Nanobody design against a GAF domain-containing protein from Bacteroidota

Target sequence: MEGEEDMVANMANISAIIKEMFGFHWVGFYLVKGNELVLGPFQGPVACTRIKFGKGVCGSSWERKETIIVDDIDKFPGHIVCSPLSKSEIVVPIVADGEVIAVLDIDSENYGEFDGEDRGFLEEISRIIVKRE

Starting nanobody, numbered sequentially along its chain: QVQLQESGGGLVQAGGSLRLSCAASGRTFSTLASGWFRQAPGKEREFVAAVRSSGGKTYNADSVKGRFTISRDNAKNTVSLQMNSLKPEDTAVYYCAAGPLAPRTPIGYDYWGQGTQVTVSS

Modelled complex:
Amino acid sequence: MEGEEDMVANMANISAIIKEMFGFHWVGFYLVKGNELVLGPFQGPVACTRIKFGKGVCGSSWERKETIIVDDIDKFPGHIVCSPLSKSEIVVPIVADGEVIAVLDIDSENYGEFDGEDRGFLEEISRIIVKRE
Amino acid sequence: QVQLQESGGGLVQAGGSLRLSCAASGRTFSTLASGWFRQAPGKEREFVAAVRSSGGKTYNADSVKGRFTISRDNAKNTVSLQMNSLKPEDTAVYYCAAGPLAPRTPIGYDYWGQGTQVTVSS
Repeated sequence: MEGEEDMVANMANISAIIKEMFGFHWVGFYLVKGNELVLGPFQGPVACTRIKFGKGVCGSSWERKETIIVDDIDKFPGHIVCSPLSKSEIVVPIVADGEVIAVLDIDSENYGEFDGEDRGFLEEISRIIVKRE
Repeated sequence: QVQLQESGGGLVQAGGSLRLSCAASGRTFSTLASGWFRQAPGKEREFVAAVRSSGGKTYNADSVKGRFTISRDNAKNTVSLQMNSLKPEDTAVYYCAAGPLAPRTPIGYDYWGQGTQVTVSS
């Protein structure tokens, strides 16, 4: 993110850095385009390309405008299976001027991977992304 | 600011045990994750183990899983690495590190100790 002002470029590098630092199964962003989240920059296996408002963990984070931590994705109502190896997930909304413009989505092959420490760190990243725009 | 000091290194026979200790100073240590890395001559510094700031979540490299146990005592500002069933391949300088979230690479750690030598003889 050194001197880079383009949001998508920063998202790409943030995905790569987080993947390298922590080795999570999947790290990436979905971008709000109309009534859908559309796959943005990511690291990991092939993913769903479009997610509807309010659907799945990502769509729910968008709808609620809040971070969602899922300890066991099989217990999350309406979960959308994009990767069969995912067991837990955290989704952080990227909010600009009161509106969600993207979500940061991270999946783990381990149950209960994410907690409040992850939320705090990732929410700070979301604020940094917005401020550079 | 956090300062880290390792101790407990030395020479040990294969199959033996050592306990490394990392003493931390600074008001913010209890809010940071801590980890151990090691570097053998001519090799890159590699991840060994890490523990979140609360002590509840720990992570081990595959090469040491089942043999090494990381723990922390926030009241004493210390992090320890219990090393059992030591092998000659474990010979390295061991470094204590602190930073956010316990990443498995050095890039995420802000504070480092000076290292302590562990030598495992056959």

All structures and changes in binding described here are computed predictions, and none has been confirmed by measurement.

The starting binder has no reliably modelled position on the target, so its contacts are unknown. What happens with Y59→K + T105→F, in its CDR2 and CDR3 loops?

Result: A predicted loss. The placement remains uncertain, so contacts cannot explain why, and the starting design stays the running best.

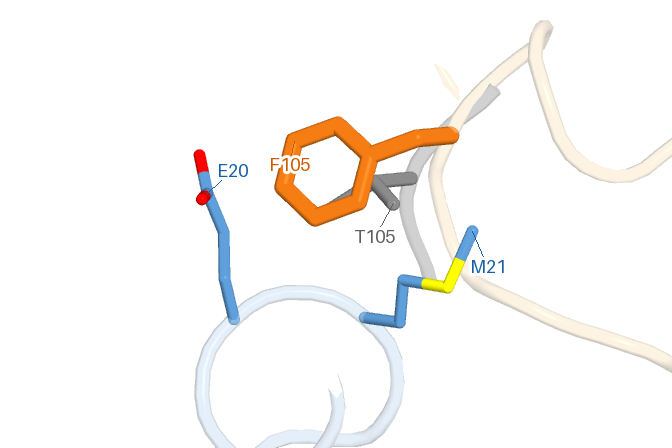
T105→F near target E20 and M21, with the old side chain gray, the new one orange and target residues blue. The close-ups each come from a single predicted structure, whose polar contacts are dashed; the discussion ignores those that don't recur across predictions.

How does L32→Y + P100→R fare, changing CDR1 and CDR3 residues that likewise have no established contacts?

Result: Predicted affinity rises, and this candidate becomes the running best. R100 lies against target F121 and forms a salt bridge with target E124, while Y32 makes no consistent contact. Arginine's long stem and positive tip plausibly suit this pairing of a ring and an acid, though Y32 could help indirectly.

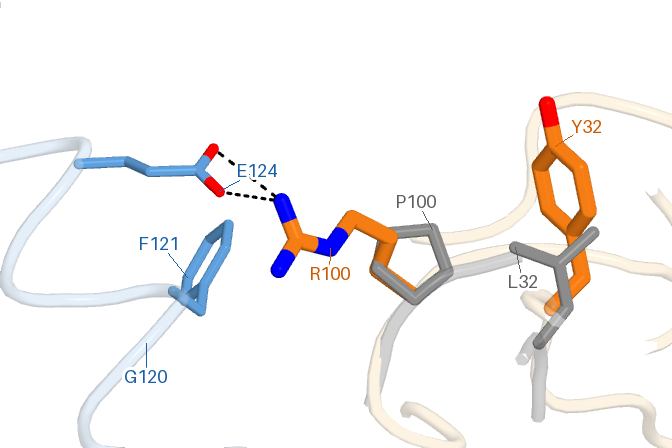
P100→R and L32→Y with target G120, F121 and E124.

In CDR2, binder R52 forms salt bridges with target D115, E117 and D118, and binder S53 hydrogen-bonds to E117. What follows from R52→L + S53→R?

Result: The modelled interaction gets much weaker, and the binder can no longer be placed reliably. Leucine cannot pair with the acidic cluster, and a positive charge moved one position along apparently does not compensate.

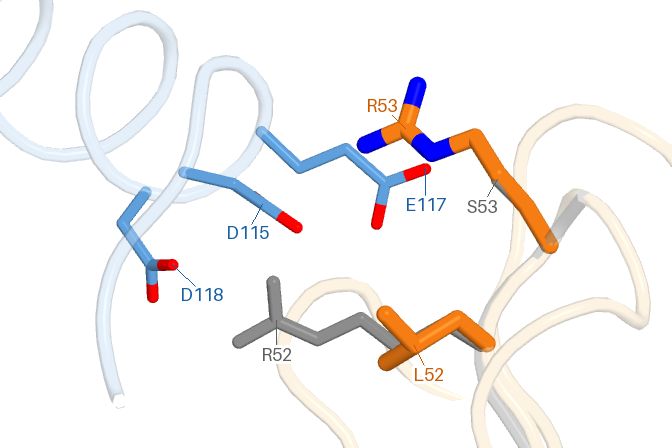
R52→L and S53→R, overlaid on the earlier pose, with target D115, E117 and D118.

Binder Y59 grazes target E113, and G108 grazes target M21. Binder R104 has a salt bridge with E113 and a backbone-to-backbone hydrogen bond with M21. How does Y59→R + R104→F + G108→W compare?

Result: It is inferior by the score, with no dependable pose. The removed charge at 104 or the bulk replacing glycine might be responsible, but the three mutations cannot be separated.

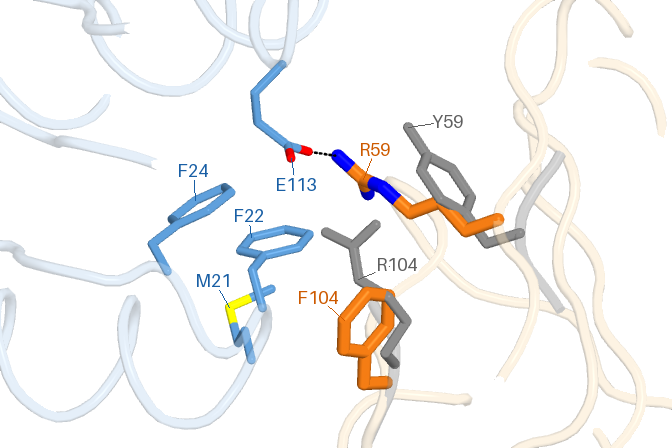
R104→F and Y59→R with target M21, F22, F24 and E113.

Binder S53 hydrogen-bonds to target E117, L101 rests against target F22, E117 and F121, and T105 hydrogen-bonds to the backbone of target E20 and M21. What does S53→A + L101→M + T105→S do?

Result: A predicted gain, and all three are carried forward. M101 keeps leucine's contacts and also reaches target D118. A53 and S105 only brush their partners, but binder S54 now hydrogen-bonds to E117. Flexible methionine may fit between the rings and acids better than branched leucine does.

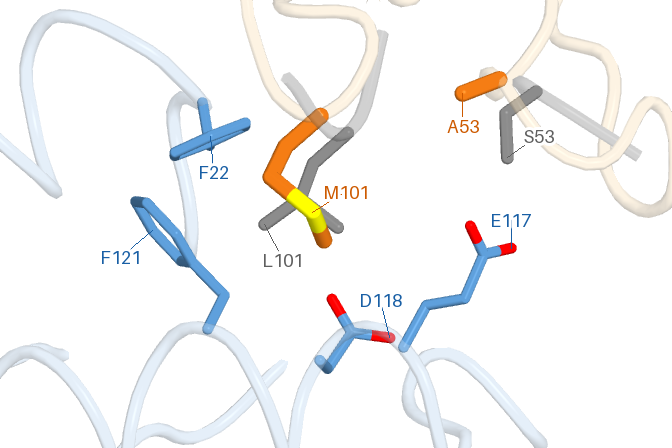
L101→M and S53→A with target F22, E117, D118 and F121.

Binder R100 engages target F121 and E124, M101 sits among target F22, E117, D118 and F121, and S105 brushes target E20 and M21. What about restoring the starting residues with R100→P + M101→L + S105→T?

Result: Predicted affinity falls, and the pose becomes uncertain. L101 and T105 were compatible with a defined pose earlier, so losing arginine is the likeliest cause.

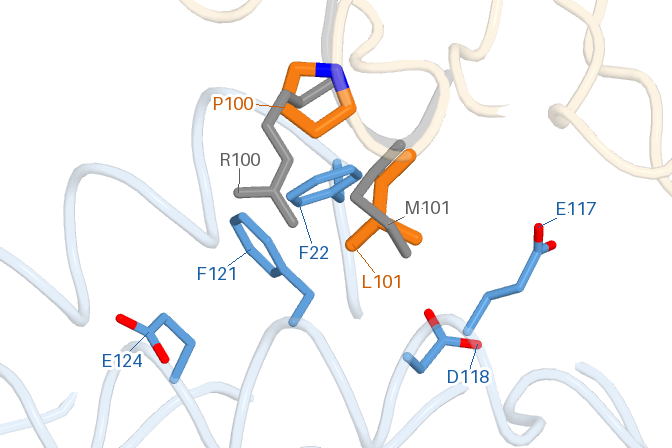
M101→L and R100→P with target F22, E117, D118, F121 and E124.

Binder S54 hydrogen-bonds to target E117, and binder I107 leans on target E20. Which way does S54→N + I107→N move the prediction?

Result: The modelled interaction gets weaker, leaving no trustworthy placement. Asparagine may be too long to reproduce serine's bond, or too polar to replace isoleucine's packing.

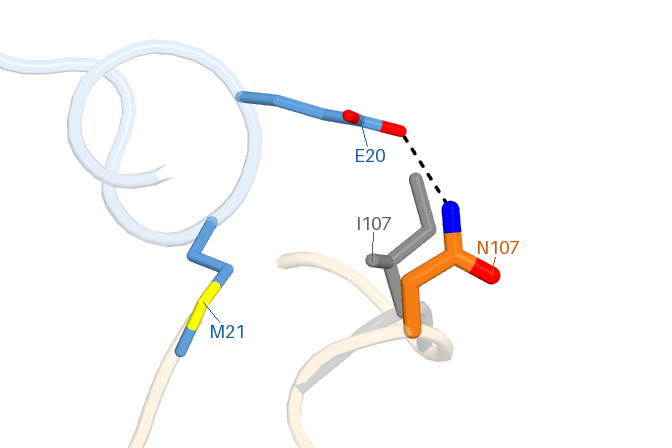
I107→N with target E20 and M21.

Binder R100 and M101 both touch target F121, with R100 also pairing with target E124 and M101 reaching F22, E117 and D118. How do the aromatic residues of R100→W + M101→Y perform?

Result: A predicted loss, despite new bonds. Y101 keeps methionine's contacts and hydrogen-bonds to D118 and the backbone of E117 and D118, while binder S105 bonds to the target E20 backbone. However, W100 retains only F121, and binder P103 loses target F22. The missing salt bridge and packing may outweigh the additions.

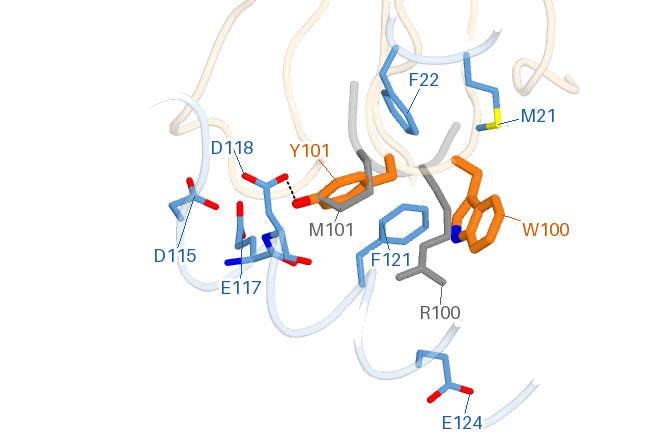
M101→Y and R100→W with target M21, F22, D115, E117, D118, F121 and E124.

Binder R52 pairs with target D115, E117 and D118, and M101 lies between the latter two and target F22 and F121. What is the effect of R52→P + M101→K?

Result: Predicted affinity falls sharply, and no reliable pose remains. Proline removes the charge and constrains the backbone, while lysine puts a charge beside two nonpolar rings. Either could be costly.

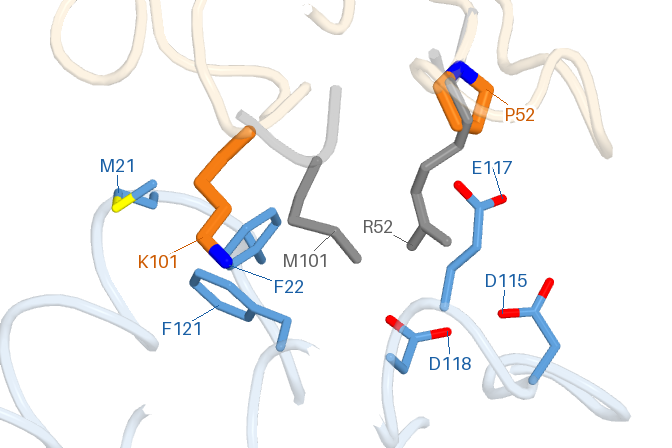
M101→K and R52→P, overlaid on the earlier pose, with target M21, F22, D115, E117, D118 and F121.

With binder R52 bridging the same target acids and S105 lightly touching target E20 and M21, how does R52→I + S105→Y rank?

Result: It is far inferior by the score and cannot be positioned with confidence. Tyrosine may crowd its site, but this is another large predicted loss with an uncharged residue at 52, suggesting that the charge matters.

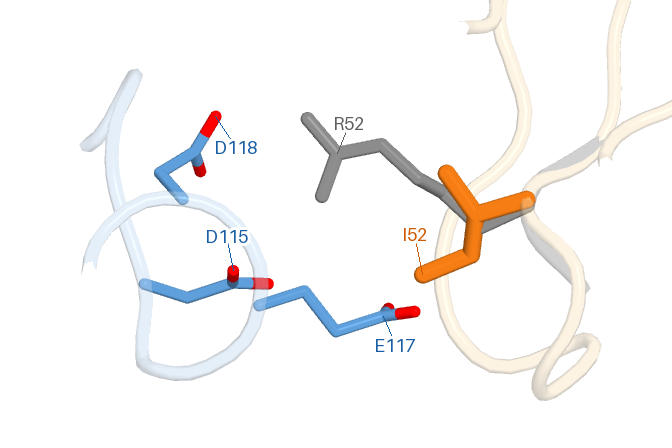
R52→I, overlaid on the earlier pose, with target D115, E117 and D118.

Binder R52 faces target D115, E117 and D118, while P103 in CDR3 rests on target M21 and F22. What comes of R52→K + P103→A?

Result: The modelled interaction gets stronger, making this the running best. K52 forms salt bridges with D115 and D118 and lies against D115 and E117, while A103 keeps only M21. The binder's A53 backbone gains a hydrogen bond to E117, and its K57 gains one to the target G112 backbone. Lysine preserves the charge and may let CDR2 settle more favorably, although alanine could share the credit.

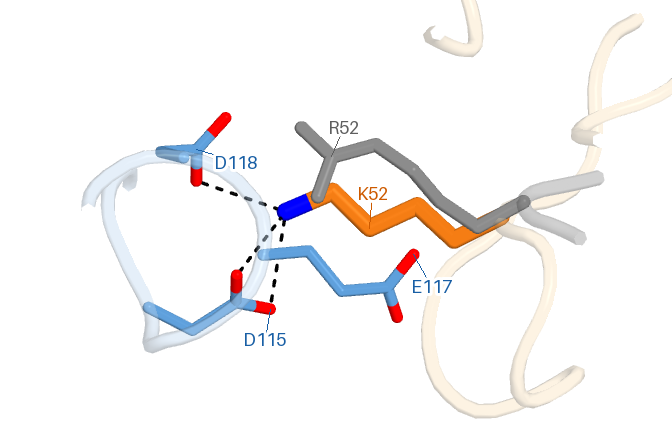
R52→K with target D115, E117 and D118.

Binder R100 contacts target F121 and E124, and R104 now has only its backbone hydrogen bond with target M21. How does R100→L + R104→F turn out?

Result: A large predicted loss. F104 keeps the backbone bond and adds packing against target F22, but L100 has no lasting contact. Giving up both partners at position 100 is the more likely explanation.

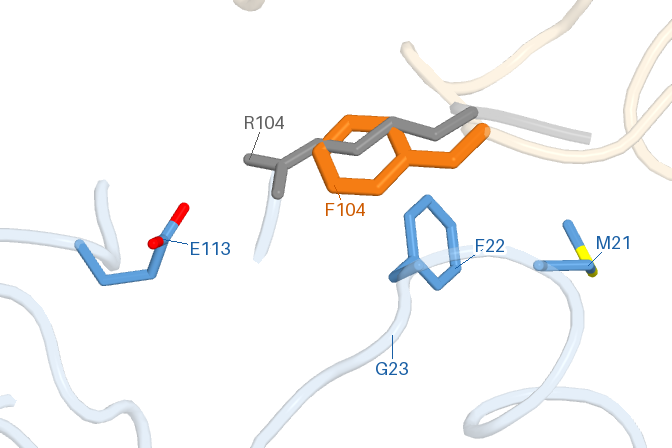
R104→F with target M21, F22, G23 and E113.

Next to binder R100, with its target partners F121 and E124, A102 just reaches target F22. What does R100→P + A102→P bring?

Result: Predicted affinity falls. P102 touches F22 as faintly as alanine did, and P100 has no consistent partner. The lost arginine contacts probably matter, though adding two prolines may also restrict the loop.

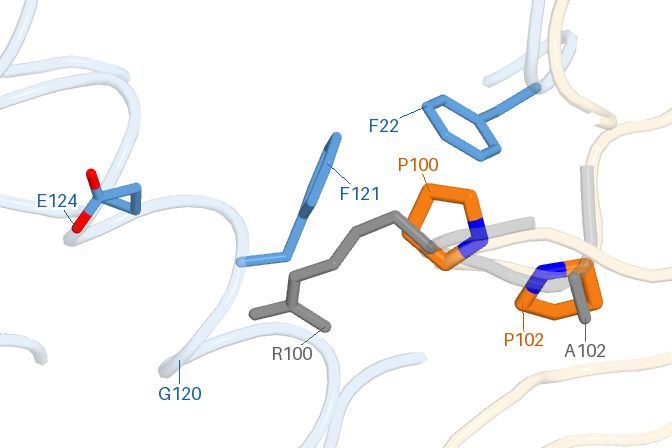
R100→P and A102→P with target F22, G120, F121 and E124.

Binder G56 in CDR2 has no regular contact, whereas R100 and M101 together cover target F22, E117, D118, F121 and E124. Where does G56→S + R100→P + M101→G land?

Result: It is inferior by the score. S56 grazes target D115, the binder's S54 backbone bonds to E117, and P100 touches F121. But the E124 salt bridge is gone and G101 merely skims F22, so the shortened CDR3 side chains probably cost more than CDR2 gains.

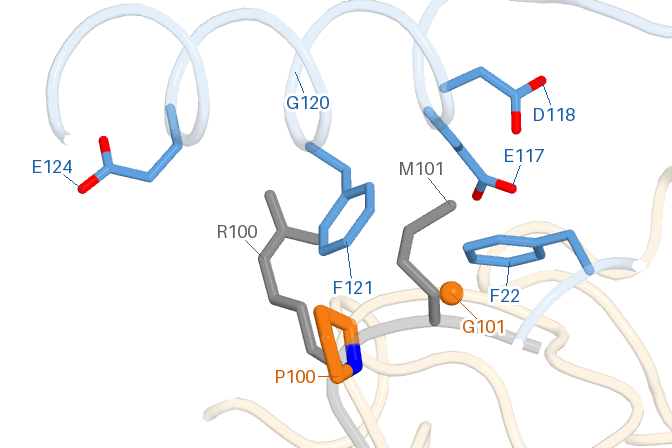
M101→G and R100→P with target F22, E117, D118, G120, F121 and E124.

Binder G56 lacks a stable partner, and R104 meets target M21 backbone to backbone. What is the outcome of G56→S + R104→I?

Result: Predicted affinity rises, and both mutations enter the running best. S56 hydrogen-bonds to target E117, I104 keeps the backbone bond and nestles against target F22, and binder K57 gains a salt bridge with target E113. A hydroxyl beside an acid and a nonpolar group beside a ring both make chemical sense. Similar changes appeared in inferior candidates, but those also replaced R100.

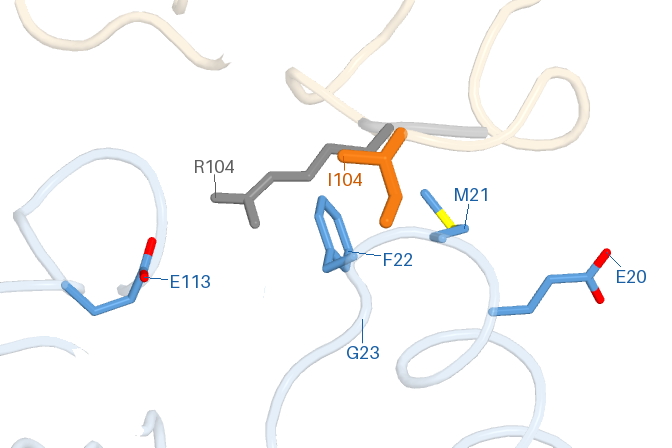
R104→I with target E20, M21, F22, G23 and E113.

Binder R100 engages target F121 and E124, A102 skims target F22, and I107 lies across target E20 and M21. How does R100→G + A102→V + I107→T compare?

Result: The modelled interaction gets far weaker, and the pose is no longer dependable. Glycine cannot supply arginine's contacts and threonine offers less nonpolar surface than isoleucine, though valine's role is unknown.

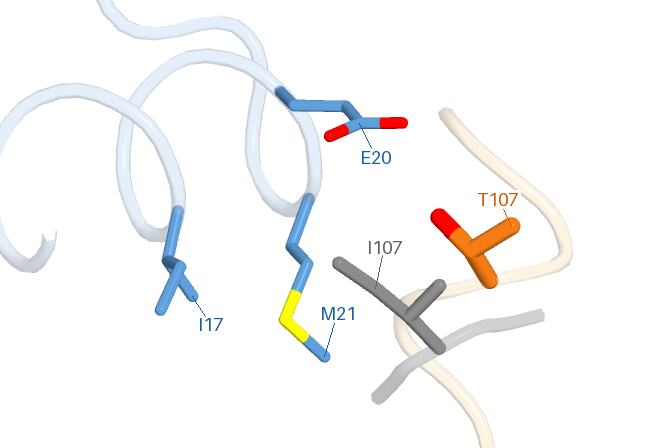
I107→T with target I17, E20 and M21.

The binder's A53 backbone bonds to target E117, R100 meets target F121 and E124, and M101 fits among target F22, E117, D118 and F121. What happens with A53→H + R100→Y + M101→Y?

Result: A large predicted loss, with no reliable placement. Tyrosine cannot make the E124 salt bridge, and three new rings may crowd the site. Y101 was accommodated in an earlier pose, so it is unlikely to be the sole cause.

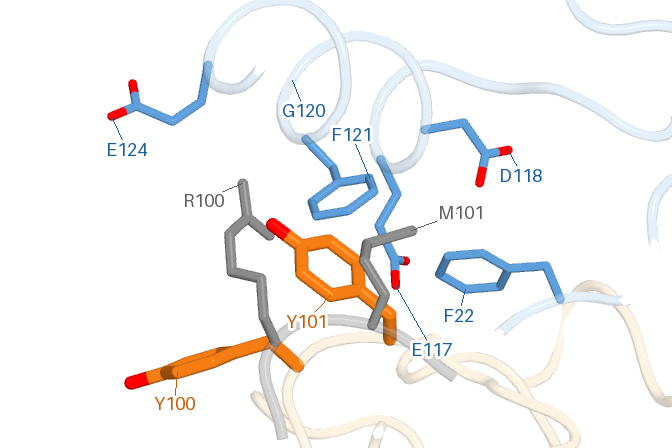
M101→Y and R100→Y with target F22, E117, D118, G120, F121 and E124.

The overall best carries L32→Y + R52→K + S53→A + G56→S + P100→R + L101→M + P103→A + R104→I + T105→S. It is far superior to the start by the score, and its predicted interface is moderately confident.

Final sequence: QVQLQESGGGLVQAGGSLRLSCAASGRTFSTYASGWFRQAPGKEREFVAAVKASGSKTYNADSVKGRFTISRDNAKNTVSLQMNSLKPEDTAVYYCAAGRMAAISPIGYDYWGQGTQVTVSS

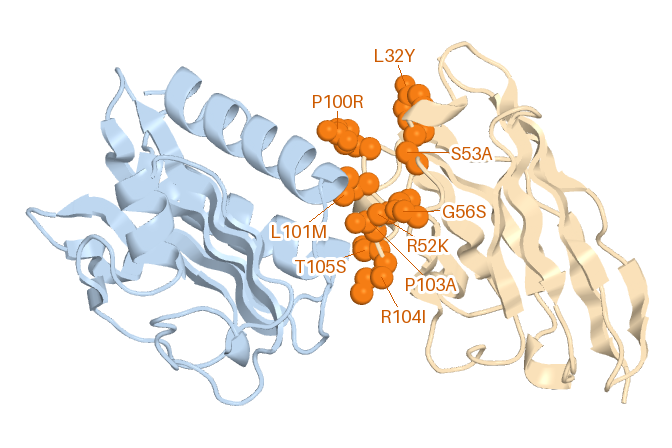
The final complex, with the target pale blue, the binder pale orange and side chains that differ from the start as orange spheres.

The predictions favor a binder that meets the target's acidic residues with a positive, polar CDR2. Position 52 calls for lysine or arginine facing target D115 and D118. Small residues at 53, 54 and 56 hydrogen-bond to target E117 through backbone or hydroxyl groups, while K57 and Y59 engage target E113.

In CDR3, the predictions favor arginine at 100, spanning target F121 and E124, and flexible methionine at 101, between target F22, F121 and the neighboring acids. Compact A103 and S105 and nonpolar I104 and I107 cover the helical stretch from target E20 to F22, with the backbone at 104 bonded to M21.

The predictions disfavor removing the charge at 52 or replacing R100, even when new contacts appear elsewhere. Aromatic residues at 101 or 105 and polar ones at 107 also occurred only in inferior candidates. Because every candidate combined mutations, these preferences are inferred from patterns, and no single mutation's effect is isolated.